Q: How can a nanobody grip a largely helical surface where greasy methionines and aromatic rings lie beside polar and positively charged groups? The target is a plasmid stabilisation system protein from Cardiobacterium.

Target: MYRIRWRNLATAALEDIAAYIAEDNYYAAMRMVGKIRSATDNMIAFMPWMFPADDNRPDLRICTLARPYLIYYRILEDEYTVEIIDIIHAARGSKR

Starting nanobody: QVQLVESGGGLVQAGGSLRLSCAASGSISNIDAMGWYRQAPGKQRELVAAIIDGGSIKYADSVKGRFTLSRDNAKNTVYLQMNSLKPEDTAVYYCNVWDDGDYWGQGTQVTVSS

A: The starting binder lays Ile52 against target Met47, Met50 and Phe51, and Trp98 across a stretch from target Lys35 to Met43. Its Asp32 and Asp100 pair with target Arg67 and Lys35, while its framework meets target Asn42 and Phe46. All structures and outcomes here are computed, so experiments might disagree. Numbering is sequential along each chain, with no antibody scheme.

Q: Each step alters the baseline, the best binder so far. What comes of aspartate 53 to asparagine and lysine 58 to tryptophan, in CDR2?

A: The pair is predicted to be helpful and becomes the baseline. Binder Lys58 touches target Met47 and Met50, whereas Trp58 keeps only Met50, and position 53 has no lasting contact either way. An aromatic ring may suit methionine, but neither substitution can be credited alone.

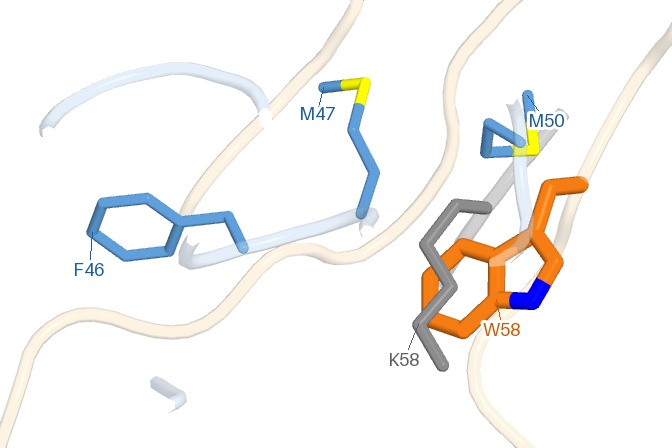
Lysine 58 to tryptophan, with the old side chain gray, the new one orange, and target Phe46, Met47 and Met50 blue. Dashes in these pictures mark polar contacts in a single prediction; only those that persist from model to model count as bonds in the text.

Q: In CDR1, what about asparagine 30 to tyrosine with aspartate 32 to serine?

A: The calculation disfavors them. Binder Ser32 loses the salt bridge to target Arg67 and only grazes Leu65, while binder Tyr30 gives up a faint Arg67 contact. The lost charge pairing is a plausible cause.

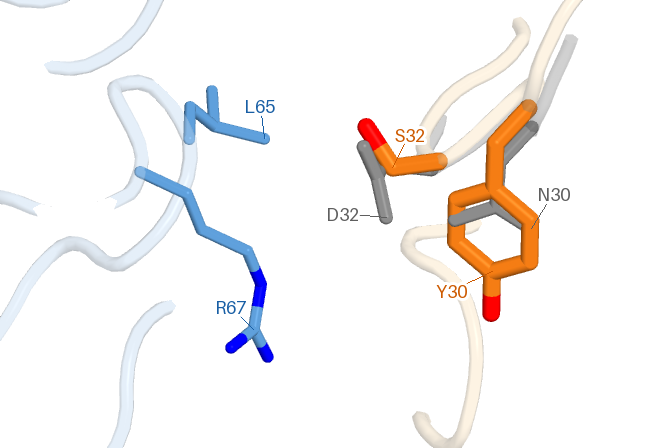
Aspartate 32 to serine and asparagine 30 to tyrosine, with target Leu65 and Arg67.

Q: And in CDR3, aspartate 100 to methionine with aspartate 102 to tyrosine?

A: This step is predicted to impair binding. Binder Met100 lets go of target Lys35, and Tyr102 trades a hydrogen bond to target Asn42 for packing against Lys35 and Ser38. Other contacts shift too, suggesting that the bulkier pair fits awkwardly.

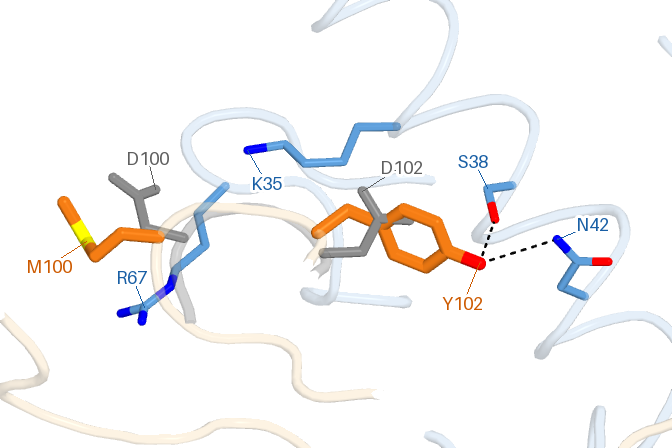
Aspartate 102 to tyrosine and aspartate 100 to methionine, the old binder overlaid on the new pose, with target Lys35, Ser38, Asn42 and Arg67.

Q: How does aspartate 32 to asparagine fare with tryptophan 98 to phenylalanine in CDR3?

A: They are predicted to destabilize the complex. Binder Phe98 keeps the same packing partners but lacks the ring NH that bonds to the backbone of target Leu65. Neutral Asn32 loses target Arg67, and the binder's salt bridge to Lys35 also goes.

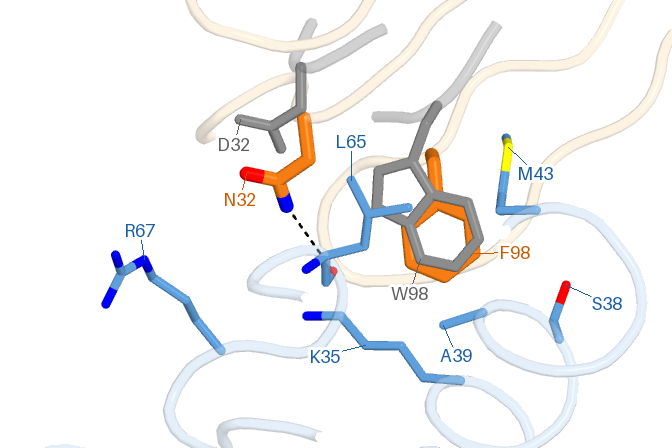
Tryptophan 98 to phenylalanine and aspartate 32 to asparagine, with target Lys35, Met43, Leu65 and Arg67.

Q: Suppose tryptophan 98 to phenylalanine comes with tryptophan 58 to lysine?

A: That is predicted to be very harmful. The baseline's tryptophans touch separate patches, around target Met43 and Met50, so both footholds may suffer. No reliable pose emerges to show new contacts.

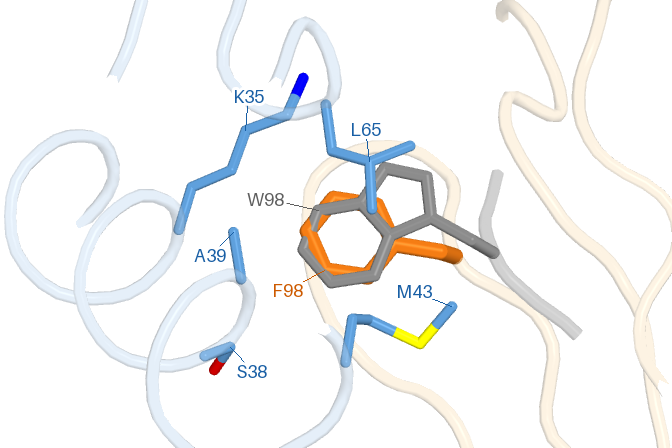
Tryptophan 98 to phenylalanine, with target Lys35, Ser38, Ala39, Met43 and Leu65.

Q: What of isoleucine 52 to glycine in CDR2, plus aspartate 100 to glycine?

A: The calculation strongly disfavors this and cannot place the binder with confidence. Glycine presumably leaves nothing to cover target Met47, Met50 and Phe51 or to pair with Lys35.

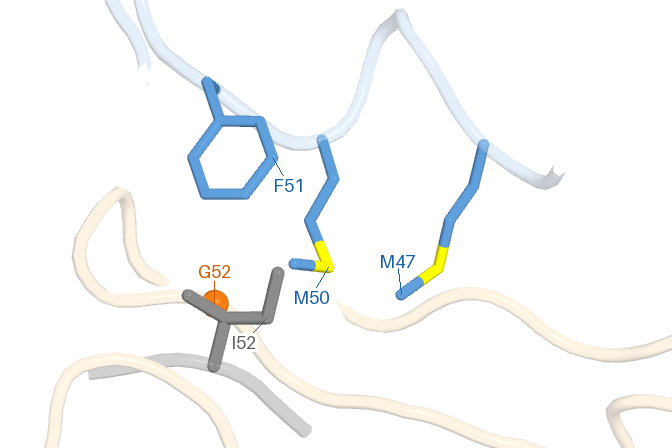
Isoleucine 52 to glycine, with target Met47, Met50 and Phe51.

Q: And aspartate 100 to glycine with asparagine 30 to isoleucine?

A: They are predicted to diminish binding. Binder Ile30 finds no steady partner, and Gly100 only brushes target Arg31 and Lys35, without the salt bridge. Binder Trp98 also loses its hydrogen bond, perhaps because glycine loosens the loop.

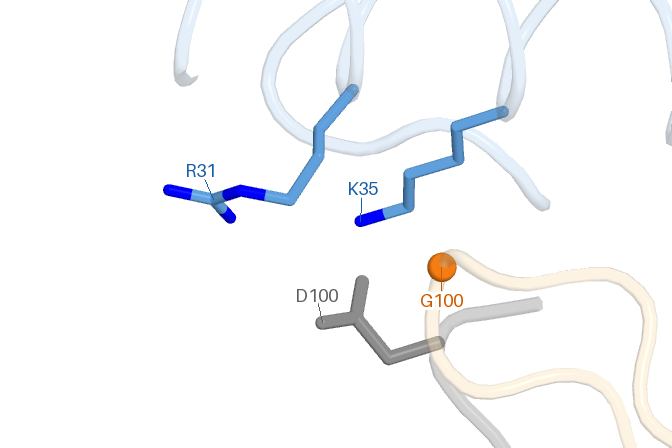
Aspartate 100 to glycine, with target Arg31 and Lys35.

Q: What happens with aspartate 32 to asparagine and, in CDR2, alanine 50 to serine?

A: This step is predicted to destabilize the complex greatly. It removes the charge facing target Arg67 and adds a hydroxyl where alanine meets nonpolar target Met47. Either could hurt, but the pose is too uncertain to say.

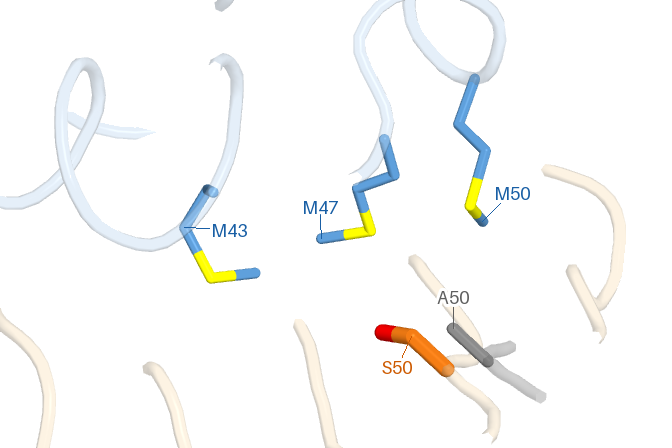
Alanine 50 to serine, with target Met43, Met47 and Met50.

Q: How about isoleucine 52 to valine with tryptophan 58 to histidine?

A: They are predicted to be harmless but no real gain, so the baseline stays. Binder Val52 keeps target Met50 while losing Met47 and Phe51, and binder His58 touches target Trp49 as well as Met50. These changes may offset each other.

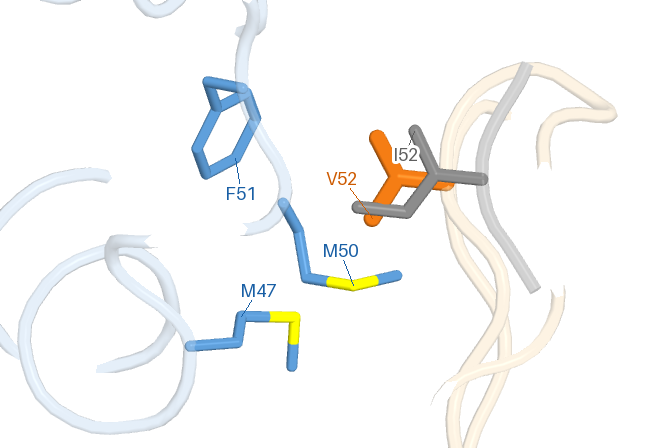
Isoleucine 52 to valine, with target Met47, Met50 and Phe51.

Q: And isoleucine 52 to tryptophan, with alanine 33 to asparagine in CDR1?

A: These are predicted to impair binding severely, leaving no trustworthy pose. Binder Ile52 already rests on the hydrophobic patch and Ala33 just reaches target Met43, so larger side chains may crowd the site.

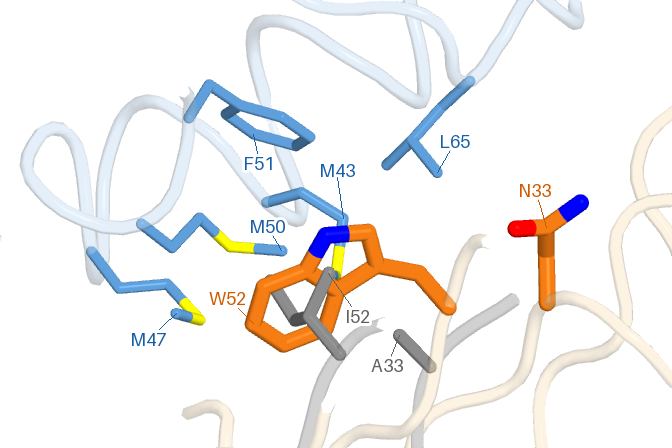
Isoleucine 52 to tryptophan and alanine 33 to asparagine, with target Met43, Met47, Met50, Phe51 and Leu65.

Q: What follows from aspartate 32 to glutamate and aspartate 102 to glutamine?

A: Predicted binding is about unchanged, and neither is kept. Binder Glu32 preserves the contacts with target Leu65 and Arg67. Where Asp102 bonds to target Asn42, Gln102 also reaches Ser38, but packing elsewhere is both gained and lost.

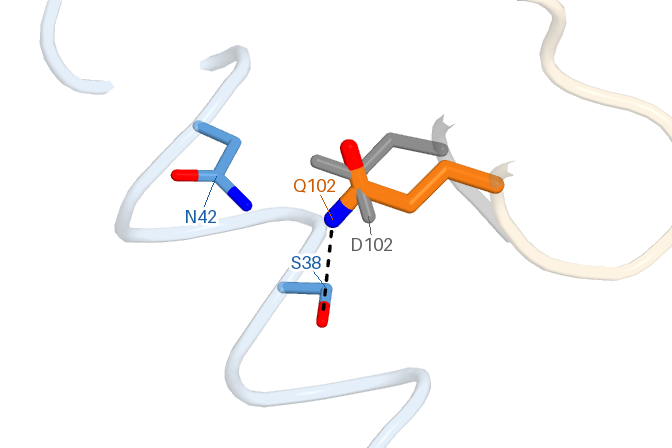
Aspartate 102 to glutamine, with target Ser38 and Asn42.

Q: Within CDR3, what about aspartate 99 to leucine and aspartate 102 to valine?

A: The calculation favors them, and both join the baseline. Binder Val102 packs against target Asn42 instead of hydrogen bonding to it. Binder Trp104 gains a bond to that asparagine as Tyr37 loses one to its backbone. Position 99 has no steady contact before or after, so its contribution is unclear.

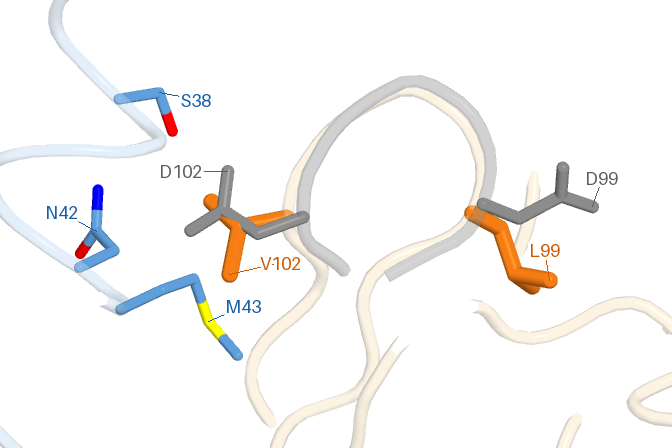
Aspartate 102 to valine and aspartate 99 to leucine, with target Ser38, Asn42 and Met43.

Q: In CDR2, how does isoleucine 52 to valine do with glycine 55 to arginine?

A: This step is predicted to boost binding and is carried forward. Binder Val52 drops target Met47 but keeps Met50 and Phe51. Unlike glycine, Arg55 lies against target Met50 and bonds to its backbone, which may outweigh repulsion from nearby target Arg61.

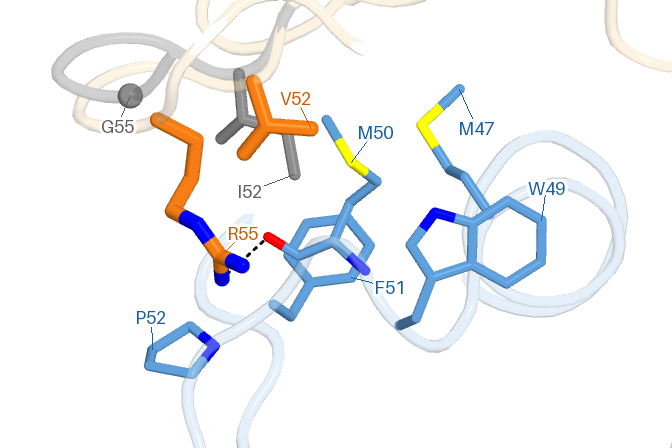
Isoleucine 52 to valine and glycine 55 to arginine, with target Met47, Trp49, Met50, Phe51 and Pro52.

Q: What about arginine 55 to asparagine, with glycine 35 to leucine in CDR1?

A: They are predicted to diminish binding sharply. Binder Asn55 loses target Met50, and Leu35 presses on target Met43 where glycine only skimmed Met47. The binder's Trp98 hydrogen bond and Asp100 salt bridge vanish, suggesting that the added bulk displaces CDR3.

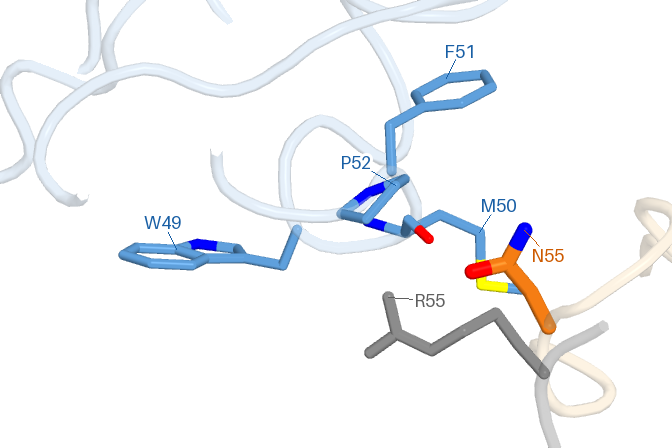
Arginine 55 to asparagine, with target Trp49, Met50, Phe51 and Pro52.

Q: And aspartate 100 to asparagine with glycine 101 to alanine, in CDR3?

A: The calculation is roughly indifferent, so the baseline stands. Binder Asn100 reduces the salt bridge with target Lys35 to a glancing touch, and Ala101 loses glycine's faint contact there. That bridge therefore seems dispensable in this setting.

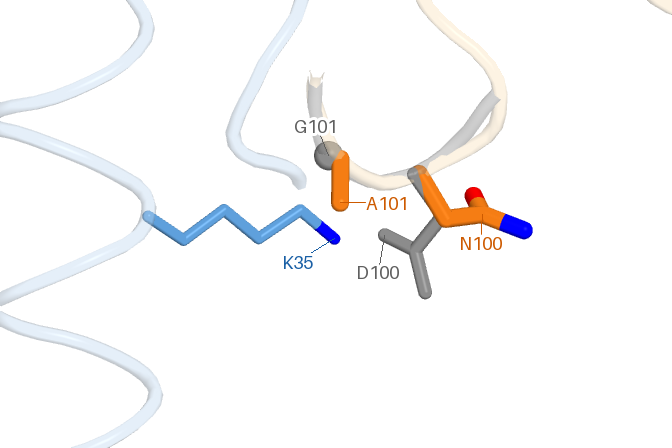
Aspartate 100 to asparagine and glycine 101 to alanine, with target Lys35.

Q: What of isoleucine 31 to alanine in CDR1 and tyrosine 103 to glutamine in CDR3?

A: The pair is predicted to stabilize the complex and is kept. Neither position touches the target steadily before or after. Binder Leu47 gains packing against target Phe46, but the contacts do not really explain the result.

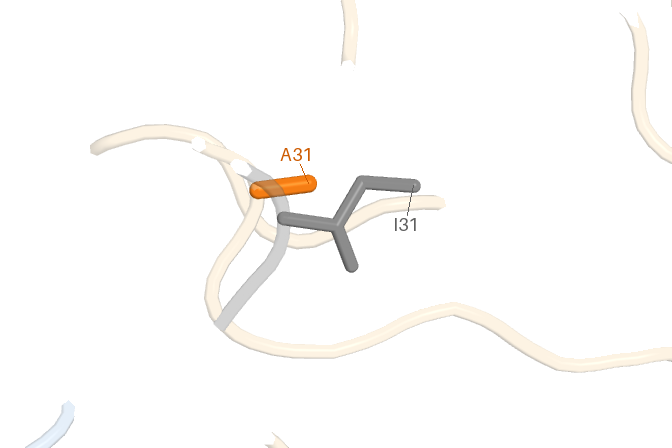
Isoleucine 31 to alanine, with no target residue near enough to draw.

Q: Which design comes out best overall?

A: This last baseline, which the calculation strongly favors over the start. It carries Ala31, Val52, Asn53, Arg55, Trp58, Leu99, Val102 and Gln103.

Final nanobody: QVQLVESGGGLVQAGGSLRLSCAASGSISNADAMGWYRQAPGKQRELVAAIVNGRSIWYADSVKGRFTLSRDNAKNTVYLQMNSLKPEDTAVYYCNVWLDGVQWGQGTQVTVSS

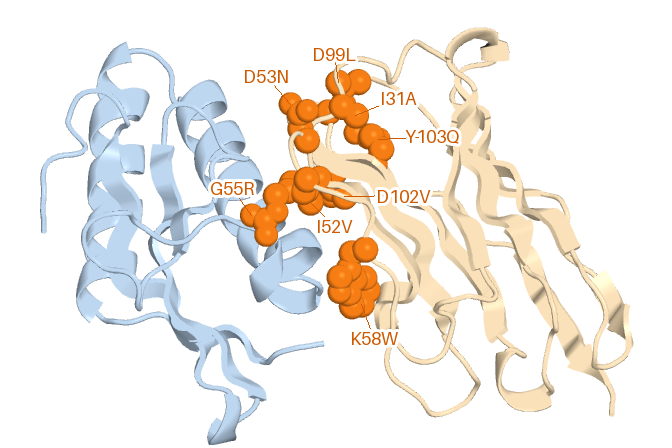
The final complex, with the target pale blue, the binder pale orange and the substituted side chains as orange spheres.

Q: So what does this target want from a binder?

A: Because the substitutions come in pairs, the lessons are inferences. The predictions favor a binder with tryptophan at 98, packing against the helix and bonding to the backbone of target Leu65, and an acid at 32 facing target Arg67. Around target Met50 they favor isoleucine or valine at 52, an aromatic ring at 58 and possibly arginine at 55, though that is not among the final model's main contacts. Binder Val102 suits target Asn42, while framework Tyr37, Arg45, Leu47 and Trp104 surround target Phe46.

At binder position 100, aspartate or asparagine appears acceptable, whereas designs with glycine or methionine fare worse. The predictions also argue against neutralizing 32, phenylalanine at 98, glycine or tryptophan at 52, and enlarging the small residues at 33, 35 and 50.